# Recognizing a loop-rich site on choline-phosphate cytidylyltransferase

A surface made largely of loops offers a binder exposed backbone, scattered nonpolar side chains and charges of both signs. The problem is to cover the nonpolar groups without leaving polar ones short of partners. Here a 75-residue minibinder meets such a site on a flowering-plant choline-phosphate cytidylyltransferase.

Target sequence: MARVSNAKKRQGAKPASALSSTDTSTAAKRKAEDDRPVRVYADGIFDLFHFGHARALEQAKMLFPNTYLLVGCCNDELTYRYKGKTVMTQEERYESLRHCKWVDEVIPDAPWVLTQEFIDKHQIDYVAHDALPYV

Starting binder: QELTKDALLKLIKDSSDLPKEFYEYIKDHHGLSEEQAERLKERIEEAKEEAKNNPEISKSKEAYFLYMWDFIFGR

A model of the two together, with the target as the first chain:
């Protein structure tokens, strides 16, 4: 699962680079790249994929005019360790996400806890929060 | 025919057997195989057992519904 601040109000996405101290040269590089899609990451288990999952992903996709939405989905082993056995297999859960029109890329075997290494590897600009409205 | 949290809440919030209504609704809307339906039953029974030990979950049918929804569909 993505790390989520402990805010109780509605949340959009937060800048991935905000995980460390802000750097002026880093900010300038991001401004120079403003024409490329904003890479937004959401993750979850997505067991029993339904309208609420799809609506949340739509909202993440619509956060910016030009968004590339990456969706991480935890595998069966990791999910069993932290949550319990799912109804759908990991392959079924990954495939459900591939059928979701808002999802640009599915990342299988997503980590339970986000790391800076993972963020850098996938060039993630923003992380979407669980607090996004479903309805 | 879309499954949403609010739509399901409105349909079953006053049910005398909310876990059973959860099972039936999900099974029908997802077209579950017999094996998948069995895993859903097991998941719902786990949720029922955990809920017995938490009075905050039992305060109202809405609180119980939201707990079941998050337990089953939690991100």
């Amino acid at each position: 699962m993505a790390r989520v601040s402990n805010a109780k109000k509605r949340q959009g996405a937060k800048p991935a680079s905000a995980l460390s101290s802000t750097d002026t040269s880093t900010a300038a590089k991001r401004k120079a790249e403003d024409d490329r899609p904003v890479r937004v990451y959401a993750d979850g288990i997505f067991d029993l994929f339904h309208f609420g999952h799809a609506r949340a992903l739509e909202q993440a996709k619509m956060l910016f005019p030009n968004t590339y939405l990456l969706v991480g989905c935890c595998n069966d082993e990791l999910t069993y360790r932290y949550k319990g056995k799912t109804v759908m297999t990991q392959e079924e859960r990954y495939e459900s996400l591939r059928h979701c029109k808002w999802v640009d890329e599915v990342i299988p075997d997503a980590p339970w806890v986000l790391t800076q290494e993972f963020i850098d590897k996938h060039q993630i600009d923003y992380v979407a929060h669980d607090a996004l409205p479903y309805v | 025919q879309e499954l949403t949290k609010d739509a399901l809440l409105k349909l079953i919030k006053d049910s005398s057997d909310l876990p059973k209504e959860f099972y039936e609704y999900i099974k029908d809307h997802h077209g579950l195989s017999e094996e998948q339906a069995e895993r859903l039953k097991e998941r719902i029974e786990e949720a029922k057992e955990e809920a017995k030990n938490n009075p905050e979950i039992s305060k109202s049918k809405e609180a119980y519904f939201l707990y079941m929804w998050d337990f089953i569909f939690g991100r």

All structures here are modeled, so every effect on binding is a prediction and not a measurement. Each variant is made from and compared with the reference, the best design so far. Substitutions always refer to the binder.

## The patch around target L48 and H50

Binder L32, in a loop, only grazes target L48 and M88. The substitution L32Y is predicted to weaken binding, and the reference stands. The model no longer places the binder with confidence, perhaps because a rigid phenol ring fits poorly where leucine sits.

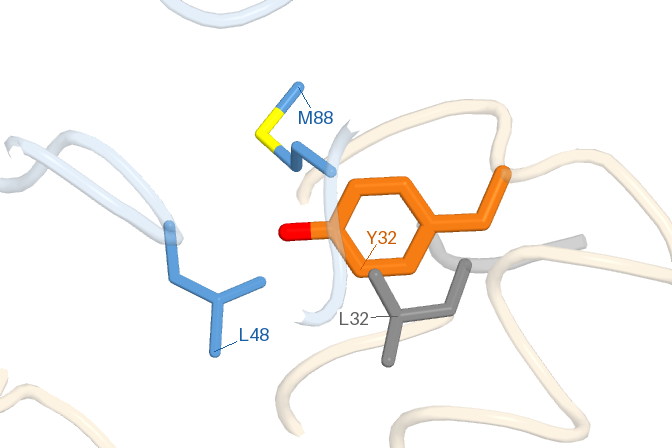
L32Y beside target L48 and M88, with the old side chain gray, the new one orange and target residues blue. These views use one predicted model apiece and draw its polar contacts as dashes; the description keeps to bonds found in a majority of the models.

L3G removes an N-terminal loop side chain that rests against target H50. This variant is less likely to bind, by the model, and is set aside. Its placement is uncertain; glycine probably both forfeits the contact and loosens the loop.

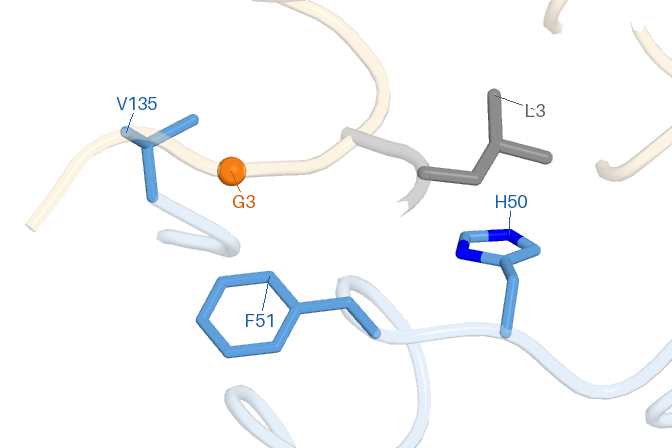
L3G, laid onto the earlier pose, with target H50, F51 and V135.

Binder H30, in helix 2, touches target L48 and hydrogen-bonds to the backbone of L48 and F49. H30F is expected to help and becomes the reference. The phenyl ring lies against target L48, F49 and H50, while binder L32 reaches target V87. Broader nonpolar contact seems to outweigh the lost hydrogen bonds.

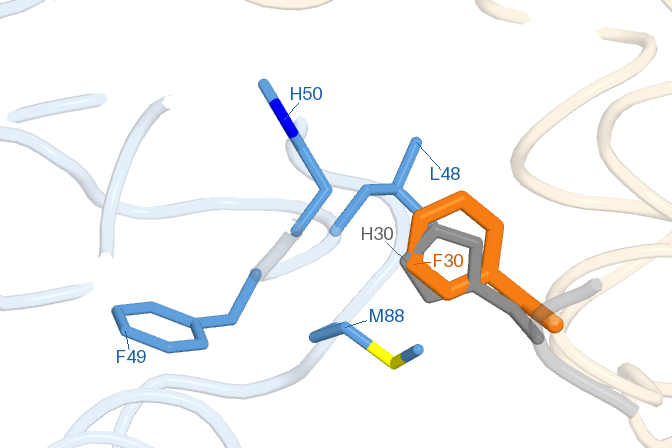
H30F with target L48, F49, H50 and M88.

## Helix 3 and the stretch from target K83 to E92

Q36K alters a helix 3 residue that touches target M88 and hydrogen-bonds to E92. The model predicts stronger binding, so the lysine is carried forward. It forms a salt bridge with target E92 and runs along V87 and M88, suggesting that a charged tip on a hydrocarbon stem suits this mixed surface.

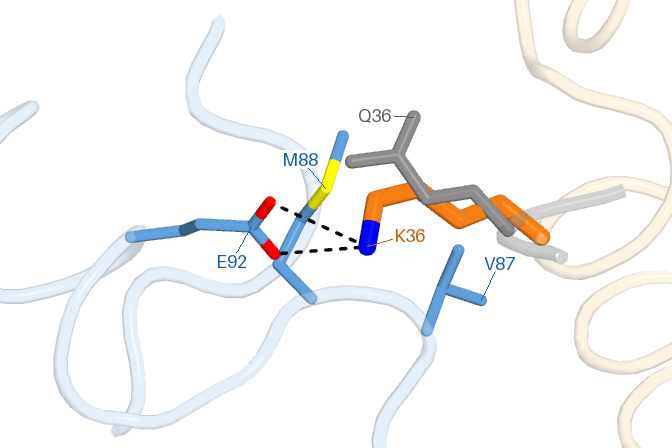
Q36K with target V87, M88 and E92.

In R39D+D70T, binder R39 starts out against target K85 and V87, hydrogen-bonded to the T86 backbone, while D70 in helix 5 only brushes K83. The pair is expected to hurt greatly and is dropped. No reliable arrangement emerges. Aspartate could complement K85 in charge but lacks arginine's reach and hydrogen-bond donors; still, either substitution may be responsible.

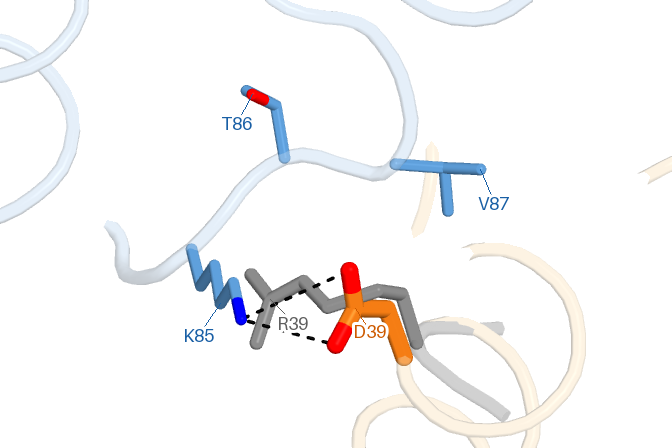
R39D, from R39D+D70T, with target K85, T86 and V87.

## Across the contact face and its margins

E2R+H29Y changes binder E2, which touches target F51, and H29, a helix 2 residue with no lasting target partner. The result is more likely to bind, by the model, and both substitutions enter the reference. R2 keeps the F51 contact but approaches the like-charged target R55, and Y29 finds no regular partner. The contacts do not explain the gain, and neither substitution can be credited alone.

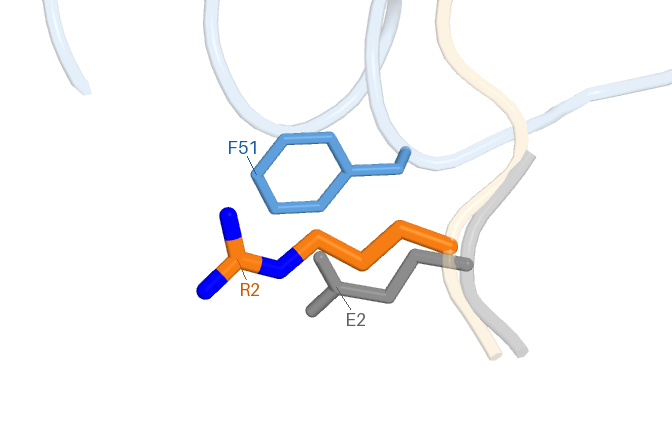
E2R, from E2R+H29Y, with target F51.

Binder F71, in helix 5, makes only glancing contact with target K83. Weaker binding is predicted for F71Q, which is not kept. Glutamine is just as peripheral, yet binder R43 loses a hydrogen bond to the target K83 backbone and R75 loses side-chain packing with target I45. The ring may support the binder's own structure.

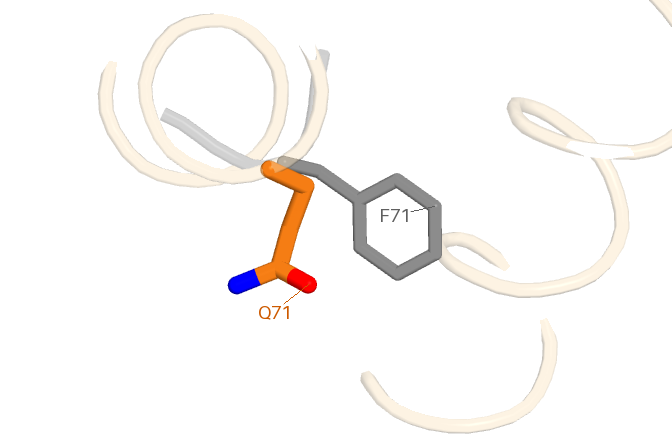
F71Q, with no target residue close enough to draw.

R43E reverses the charge of a helix 3 residue that hydrogen-bonds to the backbone of target K83, near that lysine's positive charge. It is predicted to weaken binding sharply, leaving the reference unchanged. The binder's position becomes uncertain. Glutamate cannot donate to a backbone carbonyl, and that bond plausibly matters more than matching charges.

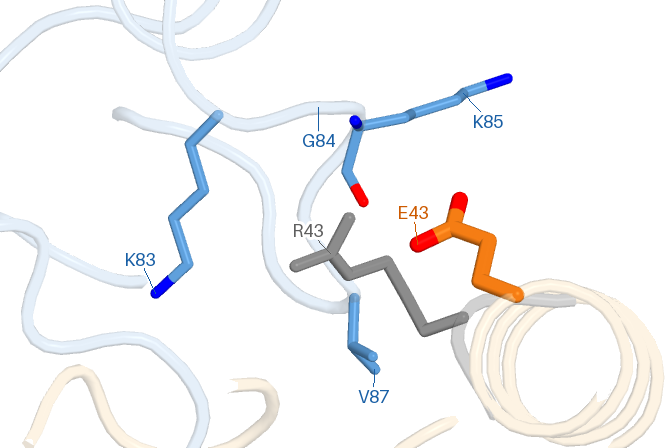
R43E, laid onto the earlier pose, with target K83, G84, K85 and V87.

K36Q restores the original residue in place of the lysine that touches target V87 and M88 and pairs with E92. The reversal is expected to hurt, so lysine stays. Glutamine keeps M88 but loses V87 and offers E92 only a neutral hydrogen bond, consistent with the earlier comparison.

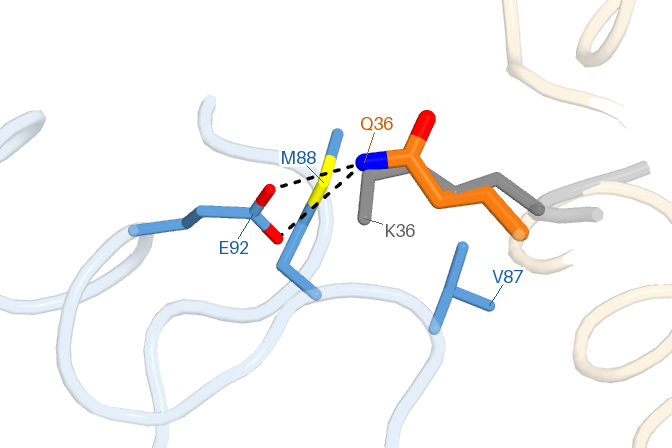
K36Q with target V87, M88 and E92.

L3N+F30Y replaces the binder leucine beside target H50 and the phenylalanine now against target L48 and F49. By the model, this variant is far less likely to bind, and it is discarded. N3 disengages, and binder R2 and T4 leave target F51. Y30 touches L48 and hydrogen-bonds to its backbone but loses F49. Added polarity may cost packing at both places, though their shares cannot be separated.

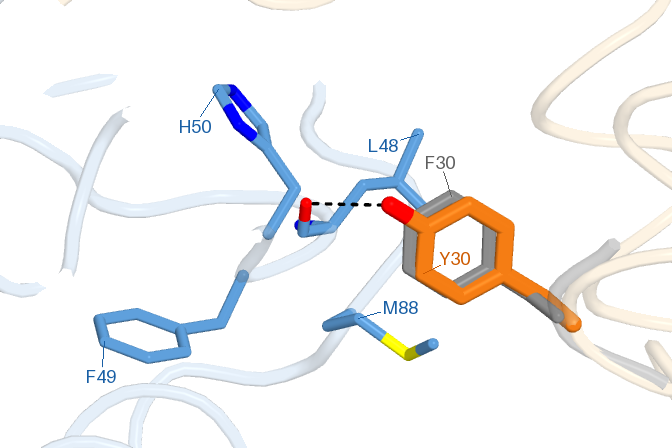
F30Y, from L3N+F30Y, with target L48, F49, H50 and M88.

Binder L40, in helix 3, sits against target V87. Its isomeric substitution, L40I, is expected to hurt severely and goes no further. The model cannot settle on a docked arrangement. Branching next to the backbone may disturb the helix or its fit against V87, despite similar hydrophobicity.

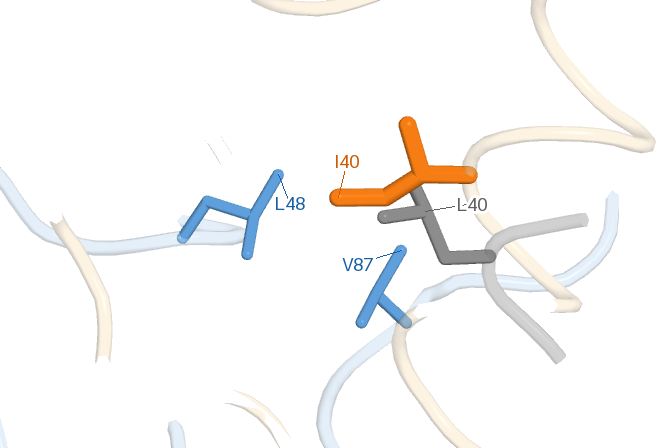
L40I with target L48 and V87.

## The C-terminal tail and the helices beside it

R75K changes the binder's last residue, which at this stage forms a salt bridge with target D43, contacts G44, I45 and W112, and hydrogen-bonds to the backbone of I45, F46 and W112. A large loss of binding is predicted, and arginine remains. Lysine keeps the backbone pairing with I45 and F46, but its side chain touches target M1 instead. In this arrangement, charge alone apparently cannot replace the guanidinium group.

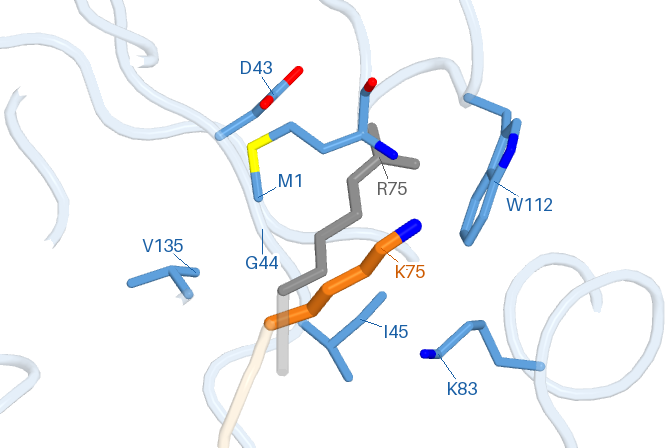
R75K with target M1, D43, G44, I45, K83, W112 and V135.

K36R exchanges the lysine spanning target V87, M88 and E92 for another cation. It is predicted to weaken binding and is not adopted. Arginine retains those contacts and adds a hydrogen bond to the V87 backbone, so the contacts leave the loss unexplained.

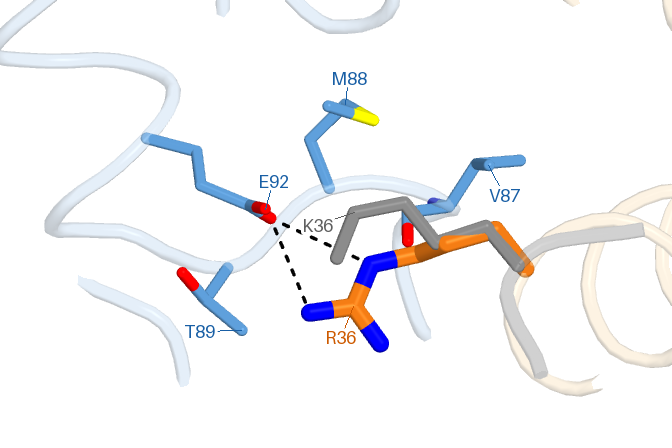
K36R with target V87, M88, T89 and E92.

Binder F73, in helix 5, lies against target L48 and H50. F73L makes binding more likely, by the model, and gives a new reference. Leucine keeps both partners, and its backbone hydrogen-bonds to target H50 and H53. Binder G74 switches from target K83 to H53, R75 bonds to the backbone of target D43 and A128, and W69 leaves target H50. The smaller side chain probably lets the tail settle differently.

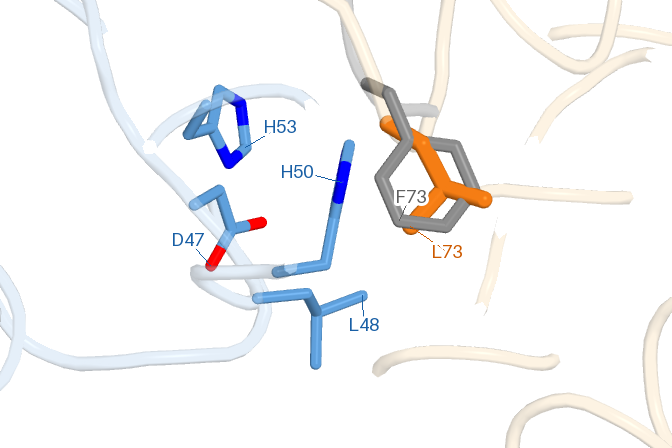
F73L with target D47, L48, H50 and H53.

R75V shortens the terminal residue, now hydrogen-bonded to the target backbone at D43, A128, I45 and F46. Predicted binding is essentially unchanged, and the reference keeps arginine. Valine preserves the backbone pairing with I45 and F46 and touches the F46 residue as well. This nonpolar contact may offset the lost bonds, though valine and lysine are judged against different references.

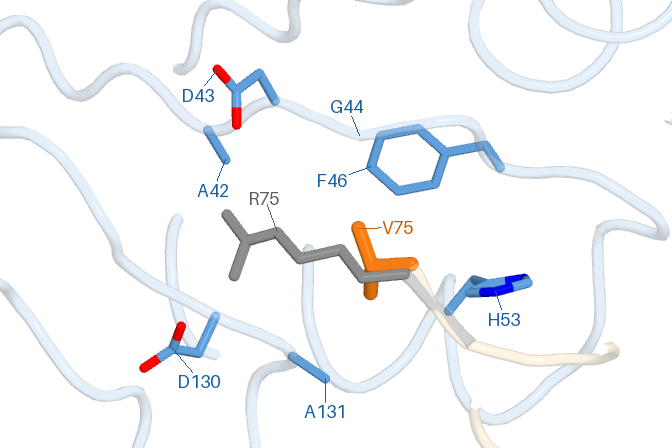
R75V with target A42, D43, G44, F46, H53, D130 and A131.

Binder Y25, in helix 2, has no consistent contact with the target. Y25V is expected neither to help nor to hurt and is not retained. Valine also stays out of the interface, which likely explains the tolerance, although binder W69 regains target H50.

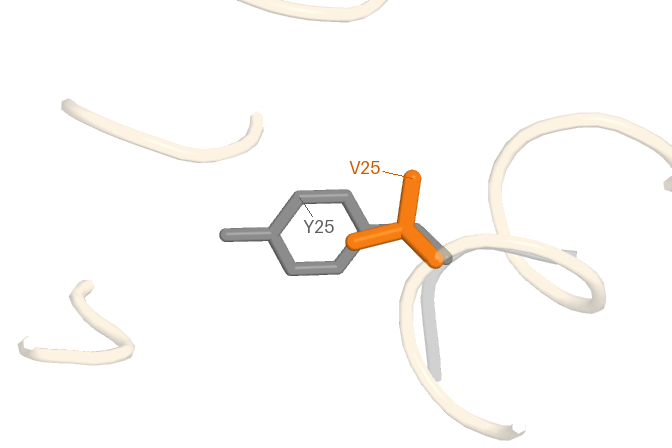
Y25V, with no target residue close enough to draw.

F71E+R75V combines a change at F71, now without a regular target partner, with one at R75, bonded to the target backbone at D43, A128, I45 and F46. The combination is predicted to weaken binding, and the reference holds. E71 skims target K83, while V75 keeps its backbone pairing and touches target R3 and F46. Binder F30 loses target F49, and R43 loses its bond to target K83. Since R75V alone is neutral, F71E is the likelier cause, again suggesting a supporting role for the ring.

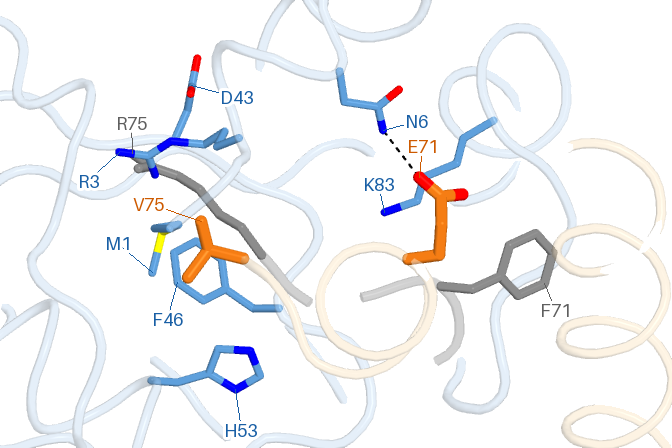
R75V, from F71E+R75V, with target M1, R3, N6, D43, F46, H53 and K83.

## The whole interface

The best design carries E2R+H29Y+H30F+Q36K+F73L. By the model, it is far more likely to bind than the starting binder, and its interface is predicted with confidence.

Final binder: QRLTKDALLKLIKDSSDLPKEFYEYIKDYFGLSEEKAERLKERIEEAKEEAKNNPEISKSKEAYFLYMWDFILGR

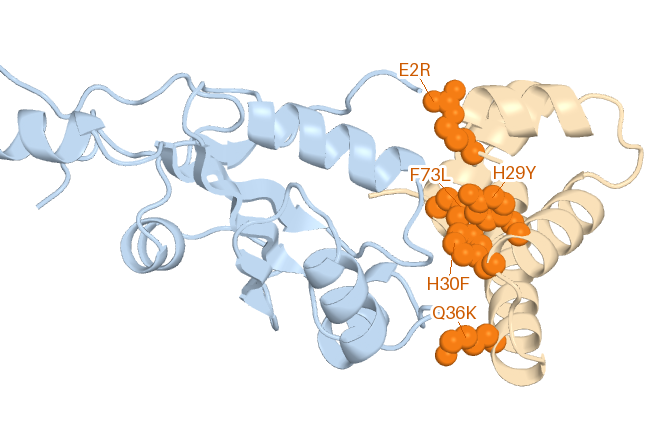
The final complex, with the target pale blue, the binder pale orange and side chains that differ from the start as orange spheres.

The predictions favor nonpolar cover for target L48, F49 and H50, supplied by binder F30, L73 and L3, with R2 and T4 beside target F51. Along helix 3 they favor leucine at 40 against target V87, lysine at 36 to pair with E92, and long hydrogen-bond donors at 39 and 43 for the backbone around K83 and K85. The binder's tail hydrogen-bonds through its backbone to target I45, F46, H50 and H53; with L73 present, position 75 accepts arginine or valine.

They disfavor tyrosine at 32, glycine at 3, polar replacements for F71, and acids placed merely to face the target's lysines, most clearly at 43. Even conservative exchanges deserve caution: L40I, K36R and, in the F73 background, R75K are all predicted to weaken binding.